User: The target is ribosomal N-acetyltransferase YdaF.

Target sequence: MKKVSQHIYVRTLTENDAESLLTLELENRSYFQEFTPLVKDDFFTLPRQIERIQRSRQRIAQDESYMHGIFLNETGALIGTISLSSVERGPIEGAWLGYVLDQRQGGNGYMTEAIRLIIDFAFFELNLHRIEAGVKPSNKGSIRVLEKTGFENEGLNRKKVKINGVWEDHYLFAIIHPDES

Starting binder: DDNDDYSGMSPEDAEIYKIARKLRRAARKYMRYLHDNAGDLGPEEYQRQMQLLKSLIRAANKLMMKLED

Backbone model:
């Protein structure tokens, strides 16, 4: 799936993107770690990023998860990732939204554009009912982006995710399919 | 559809891609209908129909990814 917005497009990754994905992760290692669980050191190797892409493509084929790269329209550069994960069908029809953006690309509205494309995909192509995102309260940029894209804060999940050795509270944000909200 | 980009596909591949998208969408809508009406079927028939629809969705996903490559 490739979807285009004003400044960015999103598409499924292939193994040809592995070097760019590794570069994104290496250049943002400390920055992403502020808001995400710890990854093993071998995560920052080319073979591991190839394997990550291979597994993500298998999960897409199985309707379990949908990972995309975020790319600049002007340059074709990979600037982030955005994913729908833990897809649940039946009485739930939901998924978790996760995303990261290159620190140097912040403040330009790119993640707002990417989330809008992915939410449209989730509701109108995948027919999901509800999309959730957890965000650490100190991550003000992510909170603002979720609010701008129509997510509502549904409360605080106490001590939900361990980040840098500390169990952190997370806000639960959600958005409901417009025909069912 | 408004934000879709088929550049990089032949016109023929783009048409097949659109068919696969529509099939996936229709199968997902019917799965939700089956879930909402599960009490009207026996559990074996419900599971059989759900498995068939899951297979269609997976086939569509695989085809769409292949055409994107």
């Amino acid at each position: 799936m490739k979807k285009v917005s004003q400044h960015i497009y999103v598409r499924t990754l292939t193994e040809n993107d592995a070097e760019s994905l590794l570069t994104l992760e290496l250049e943002n290692r400390s920055y992403f770690q502020e808001f995400t669980p710890l990854v093993k050191d071998d995560f920052f190797t080319l073979p591991r990023q190839i394997e990550r892409i291979q597994r993500s493509r298998q999960r897409i084929a199985q309707d379990e998860s949908y990972m995309h790269g975020i790319f600049l329209n002007e340059t074709g550069a990979l600037i982030g990732t955005i994913s729908l994960s833990s897809v649940e069908r039946g009485p739930i029809e939901g998924a978790w939204l996760g995303y990261v953006l290159d620190q140097r690309q912040g403040g330009n509205g790119y993640m707002t554009e990417a989330i809008r494309l992915i939410i449209d995909f989730a509701f109108f192509e995948l027919n999901l009912h509800r999309i959730e995102a957890g965000v650490k309260p100190s991550n003000k940029g992510s909170i603002r982006v979720l609010e701008k894209t129509g997510f509502e804060n549904e409360g605080l999940n106490r001590k939900k995710v361990k980040i840098n050795g500390v169990w952190e509270d997370h806000y639960l944000f959600a958005i409901i399919h417009p025909d069912e909200s | 559809d408004d934000n879709d980009d088929y550049s990089g596909m032949s016109p023929e591949d783009a048409e097949i891609y659109k068919i696969a998208r529509k099939l996936r969408r229709a199968a997902r809508k019917y799965m939700r209908y089956l879930h909402d009406n599960a009490g009207d079927l026996g559990p074996e028939e419900y599971q059989r129909q759900m498995q068939l629809l899951k297979s269609l969705i997976r086939a569509a996903n695989k085809l769409m990814m292949k055409l994107e490559d």

All structures and binding outcomes here are computed predictions, not measurements.

What happens on changing binder asparagine 3 to methionine and arginine 21 to lysine?

Reply: Asn3 hydrogen-bonds to target Val4 and touches Leu117, while Arg21 pairs with target Glu125. Predicted binding is essentially unchanged, so the parent sequence stays. Met3 loses the side-chain hydrogen bond but keeps the backbone pairing and Leu117 contact, and Lys21 preserves the salt bridge, which probably suffices.

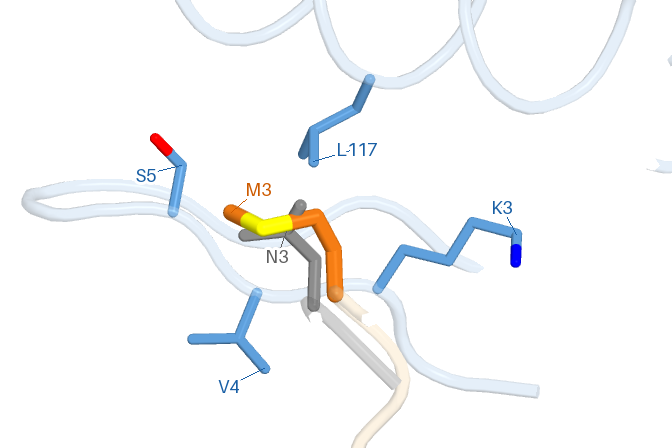
Asparagine 3 to methionine, with the old side chain gray, the new one orange, and target Lys3, Val4 and Leu117 blue. Each close-up shows one of several predicted models, with close polar atoms joined by dashes; the text counts only contacts that most of the models share.

User: What about binder asparagine 61 to aspartate?

Reply: From the second helix, Asn61 touches target Ala61 and hydrogen-bonds to Tyr66 and the Ile60 backbone. The calculation strongly disfavors this mutant. No reliable pose emerges, but aspartate cannot donate a hydrogen bond to a backbone carbonyl, which may matter.

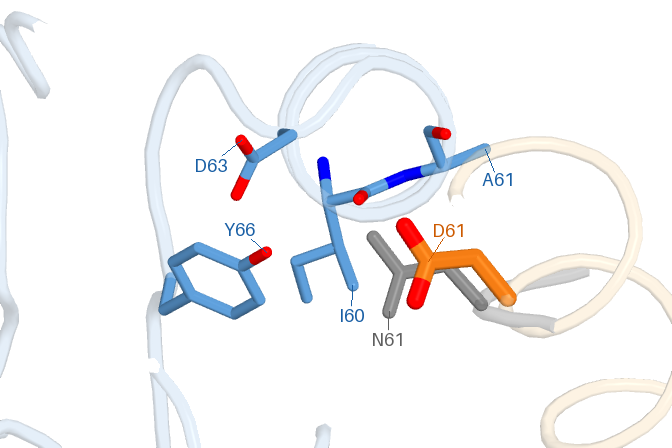
Asparagine 61 to aspartate, overlaid on the parent's pose beside target Ile60, Ala61 and Tyr66.

User: And lysine 29 to threonine with arginine 32 to glutamate, in the binder's first helix?

Reply: Lys29 grazes target Asn127; Arg32 bonds to that residue's backbone and pairs with target Glu180. The mutant is about as likely to bind, by the model, and is not kept. Glu32 has no steady partner, but binder Arg28 picks up the Asn127 backbone, perhaps compensating.

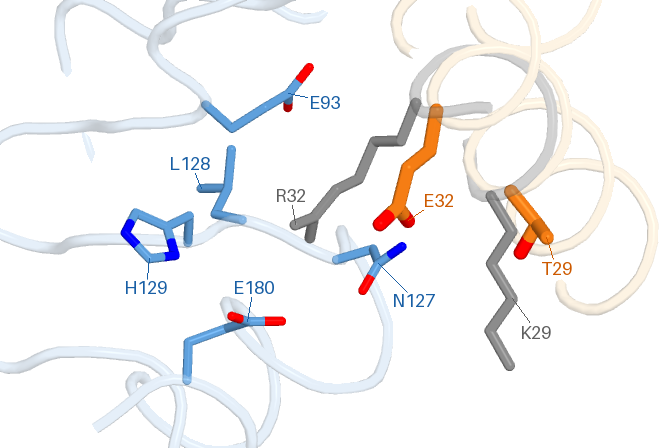
Arginine 32 to glutamate and lysine 29 to threonine, near target Asn127 and Glu180.

User: How about binder arginine 24 to tyrosine with arginine 58 to asparagine?

Reply: Arg24 forms a salt bridge with target Glu125 and rests against Leu126; Arg58 hydrogen-bonds to target Gln62. Together the replacements are expected to hurt. Losing the salt bridge is a plausible cause, though the pose is uncertain and the two effects are not separated.

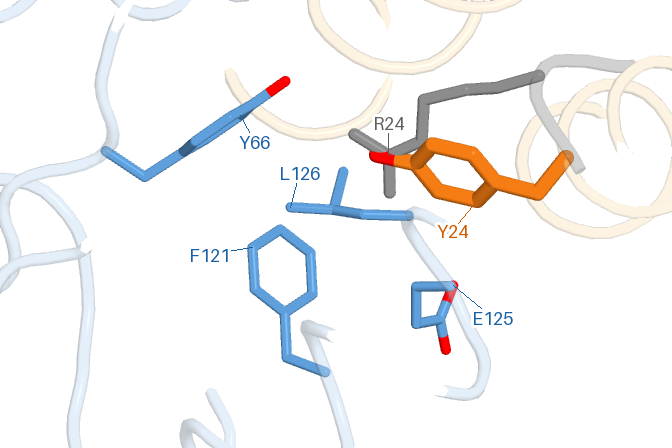
Arginine 24 to tyrosine, near target Glu125 and Leu126.

User: Binder methionine 65 to tyrosine?

Reply: Met65 lies against a target helix, at Arg57, Ile60 and Ala61. Tyrosine is predicted to destabilize the complex. Its contacts are unclear, but a rigid ring may be too bulky here.

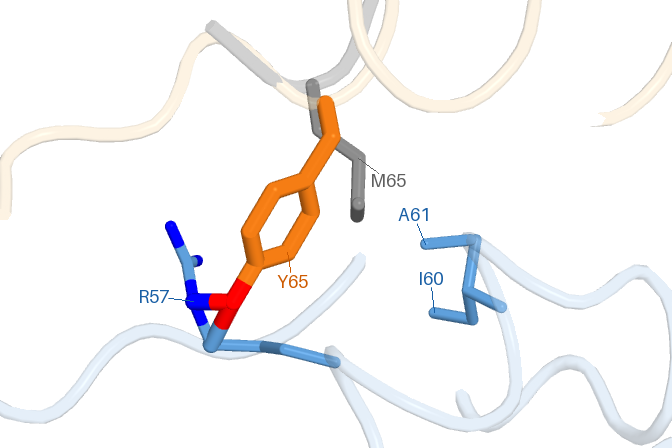
Methionine 65 to tyrosine, beside target Arg57, Ile60 and Ala61.

User: What does binder histidine 35 to phenylalanine do?

Reply: His35 touches a target loop at Gly90 and Pro91. This mutant is less likely to bind, by the model. Without a dependable pose, a preference for the smaller, polar ring is only a guess.

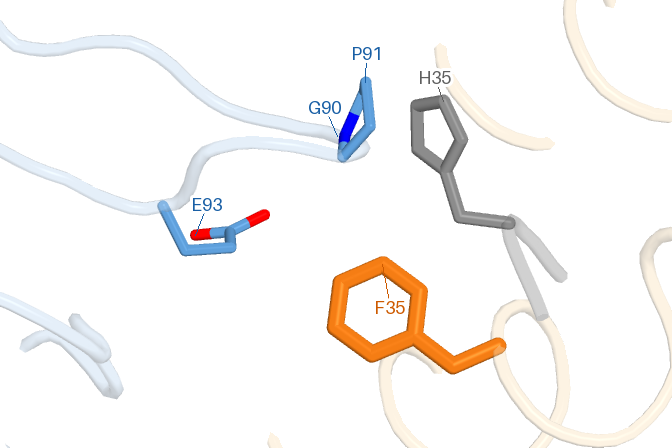
Histidine 35 to phenylalanine, beside target Gly90 and Pro91.

User: And binder asparagine 61 to histidine?

Reply: Asn61 links target Tyr66 and the Ile60 backbone. Histidine is expected to hurt badly. The binder cannot be placed with confidence; the ring can form hydrogen bonds, but probably not with the amide's geometry.

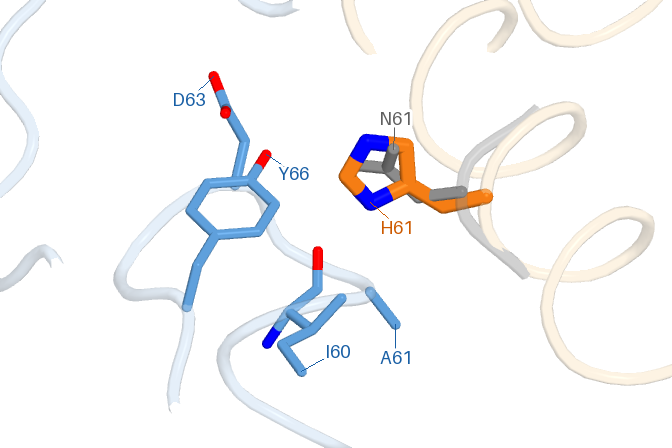
Asparagine 61 to histidine, near target Ile60 and Tyr66.

User: What about binder asparagine 61 to leucine?

Reply: The amide sits against target Ala61, bonded to Ile60 and Tyr66. Leucine is predicted to destabilize the complex greatly. Its placement is unresolved, but it is similar in size and cannot make those bonds, suggesting that filling the space is not enough.

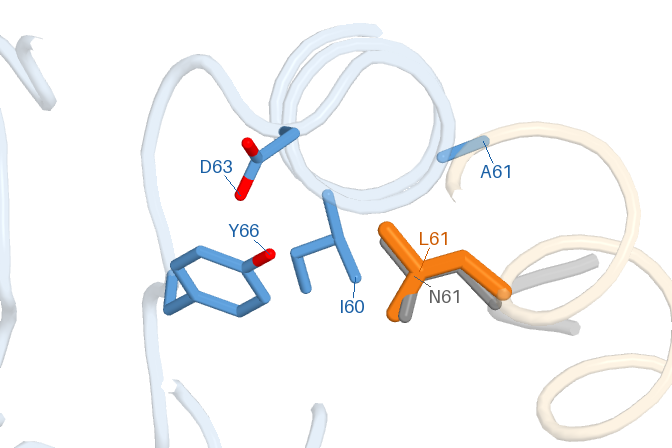
Asparagine 61 to leucine, near target Ile60, Ala61 and Tyr66.

User: Binder arginine 58 to isoleucine?

Reply: Arg58 both touches and hydrogen-bonds to target Gln62. The calculation is indifferent, and the parent sequence stays. Ile58 still touches Gln62, while the binder shifts, losing its bonds to target Val4 and gaining contacts with target Arg89, Glu93 and Asn127. These changes may cancel out.

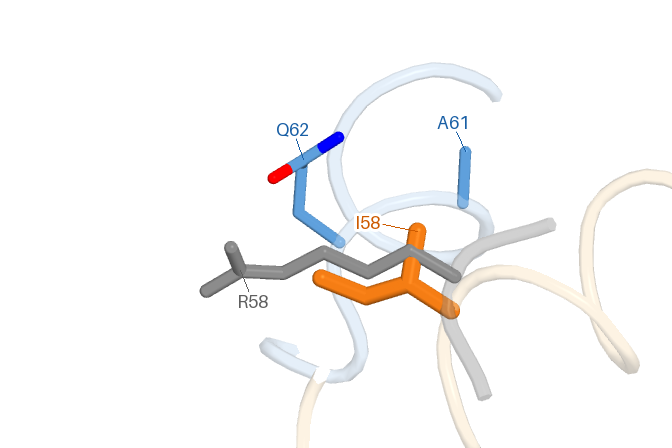
Arginine 58 to isoleucine, beside target Ala61 and Gln62.

User: How about binder asparagine 3 to phenylalanine with glutamate 68 to isoleucine?

Reply: Asn3 and Glu68 hydrogen-bond to the target backbone at Val4 and Met1, respectively. The calculation disfavors the pair. No clear pose results; neither new side chain can hydrogen-bond, and either could be responsible.

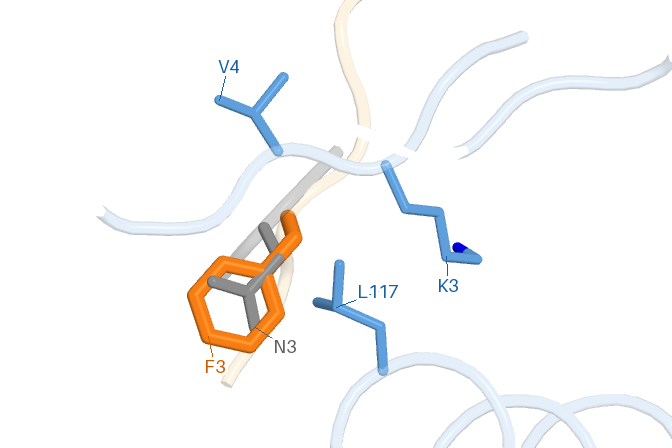
Asparagine 3 to phenylalanine, near target Val4 and Leu117.

User: And binder arginine 24 to isoleucine?

Reply: Arg24 meets target Glu125 and Leu126. By the model, the mutant is less likely to bind. Its contacts are uncertain, but hydrophobic packing apparently cannot replace the salt bridge.

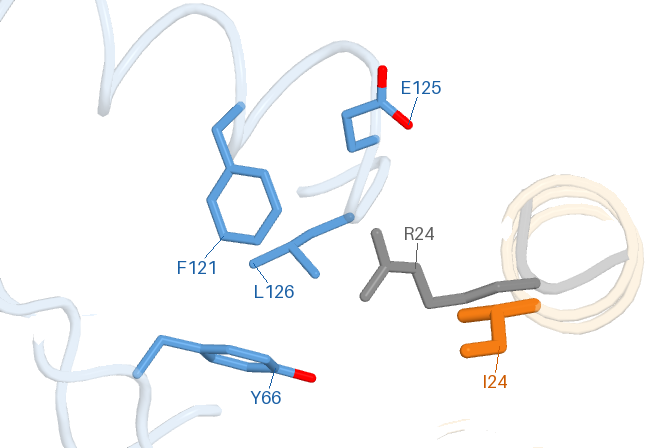
Arginine 24 to isoleucine, near target Glu125 and Leu126.

User: Binder arginine 24 to lysine?

Reply: Arg24 offers its guanidinium group to target Glu125. Lysine is expected to hurt. The pose is again unreliable, but charge alone seems insufficient, so arginine's reach or hydrogen-bond geometry may count.

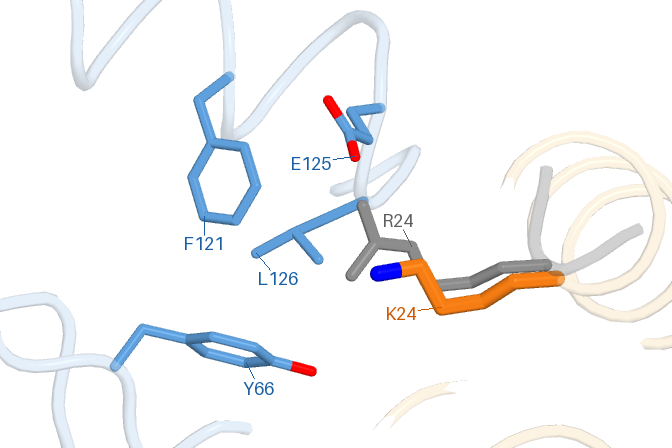
Arginine 24 to lysine, near target Phe121, Glu125 and Leu126.

User: What about binder asparagine 3 to aspartate?

Reply: Asn3 bonds to the backbone of target Val4 and touches Leu117. Aspartate is predicted to destabilize the complex, and yields no trustworthy pose. Since the methionine mutant tolerates losing the side-chain bond, the negative charge is the likelier problem.

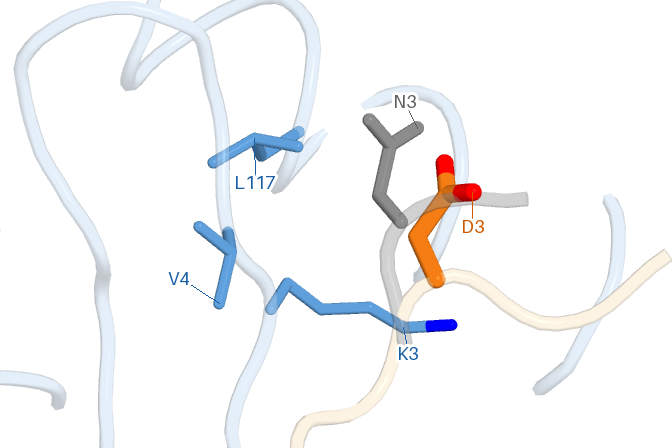
Asparagine 3 to aspartate, near target Lys3, Val4 and Leu117.

User: And binder aspartate 4 to phenylalanine?

Reply: Asp4, in the opening loop, pairs with target Lys3 and sits near the like-charged Glu125. The calculation strongly favors this mutant, which becomes the parent sequence. Phe4 nestles against target Met1, Lys3, Phe121 and Glu125, and binder Arg25 gains a salt bridge to Glu125. Added packing and reduced repulsion probably outweigh the lost charge pair.

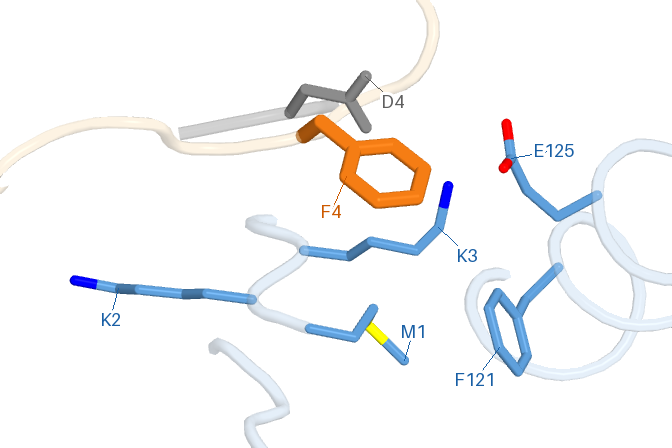
Aspartate 4 to phenylalanine, among target Met1, Lys3, Phe121 and Glu125.

User: How about binder phenylalanine 4 to tyrosine with methionine 65 to leucine?

Reply: Phe4 touches target Met1, Lys3, Phe121 and Glu125; Met65 touches target Arg57, Ile60 and Ala61. The pair is expected to help, and both are carried forward. Tyr4 keeps those partners except Phe121, Leu65 keeps methionine's, and binder Glu68 gains a hydrogen bond to target Thr12. The fit may be subtly better, but neither replacement can be credited alone.

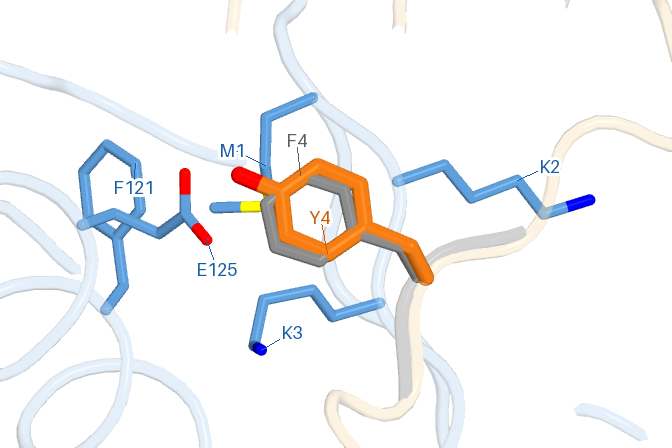
Phenylalanine 4 to tyrosine, among target Met1, Lys3, Phe121 and Glu125.

User: Binder tyrosine 4 to tryptophan with lysine 62 to serine?

Reply: Tyr4 contacts target Met1, Lys3 and Glu125, and Lys62 leans on target Ala61. This mutant is disfavored by the calculation. Trp4 reaches target Phe121, but Ser62 hardly meets Ala61, and binder Asp2 loses a backbone hydrogen bond to target Lys3. Either loss might contribute.

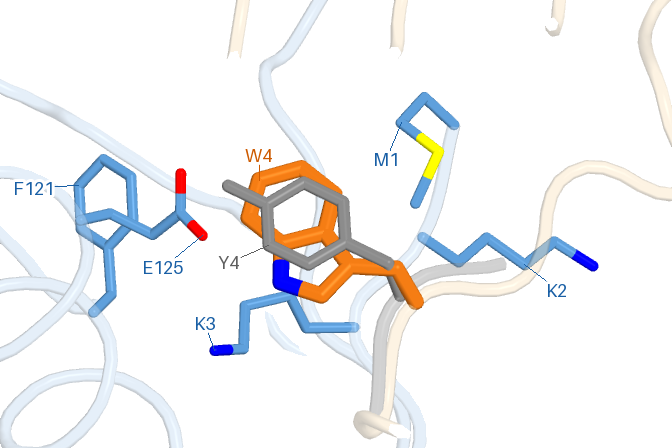
Tyrosine 4 to tryptophan, among target Met1, Lys3, Phe121 and Glu125.

User: What does binder arginine 28 to leucine do?

Reply: Arg28 lies against target Arg89, Leu126 and Asn127, bonding to Glu93 and the Leu126 backbone. Leucine is predicted to stabilize the complex and joins the parent sequence. It still touches Arg89 and Leu126, and binder Tyr4 gains a hydrogen bond to target Glu125. Keeping the packing without repelling Arg89 likely repays the lost polar contacts.

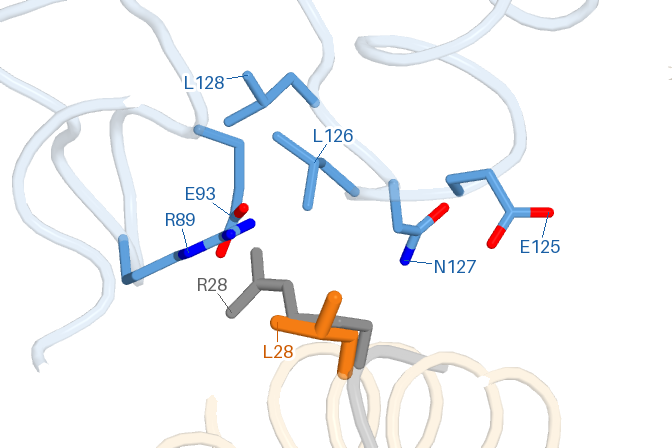
Arginine 28 to leucine, near target Arg89, Glu93 and Leu126.

User: And binder arginine 25 to asparagine?

Reply: Arg25 forms a salt bridge with target Glu125. The replacement is expected to be neutral and is not kept. Asn25 instead hydrogen-bonds to the target backbone at Phe124 and Glu125, apparently an even trade.

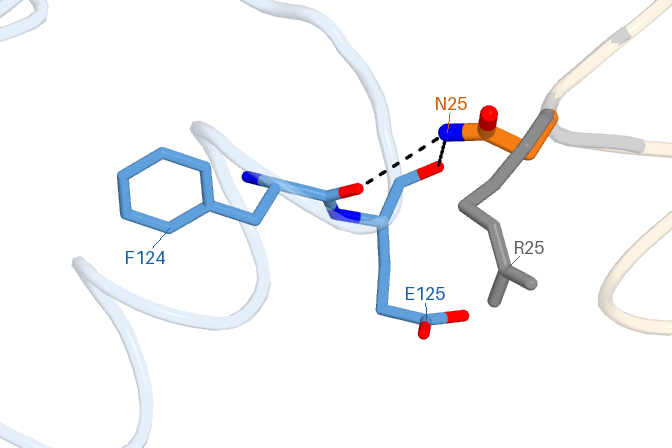
Arginine 25 to asparagine, beside target Phe124 and Glu125.

User: Which design is best overall?

Reply: The one combining Tyr4, Leu28 and Leu65, which by the model is far more likely to bind than the start.

Final binder: DDNYDYSGMSPEDAEIYKIARKLRRAALKYMRYLHDNAGDLGPEEYQRQMQLLKSLIRAANKLMLKLED

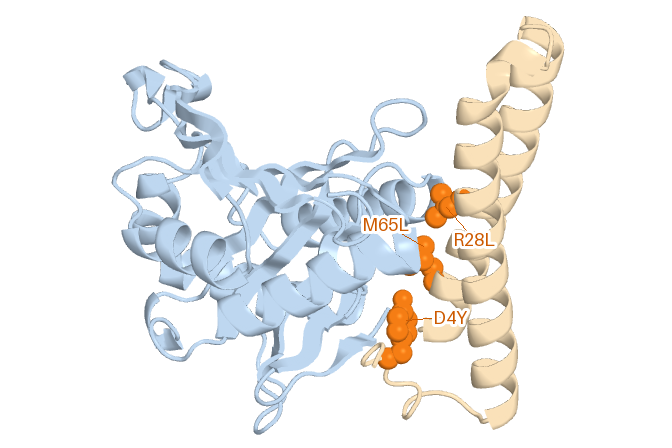
The final complex, with the target pale blue, the binder pale orange, and side chains that differ from the start as orange spheres.

User: What does this target want from a binder?

Reply: The predictions favor phenylalanine or tyrosine at binder position 4, against target Met1, Lys3 and Glu125; leucine at 28, beside target Arg89; and leucine or methionine at 65, against target Ile60. They also favor keeping the binder's polar anchors: above all Asn61, for target Ile60 and Tyr66, and Arg24, for target Glu125. Binder His35 is preferred to phenylalanine, while positions 25, 32 and 58 appear more forgiving.

On the binder, they argue against aspartate at 3 or 4, arginine at 28, tyrosine at 65, and even close substitutes at 24 and 61.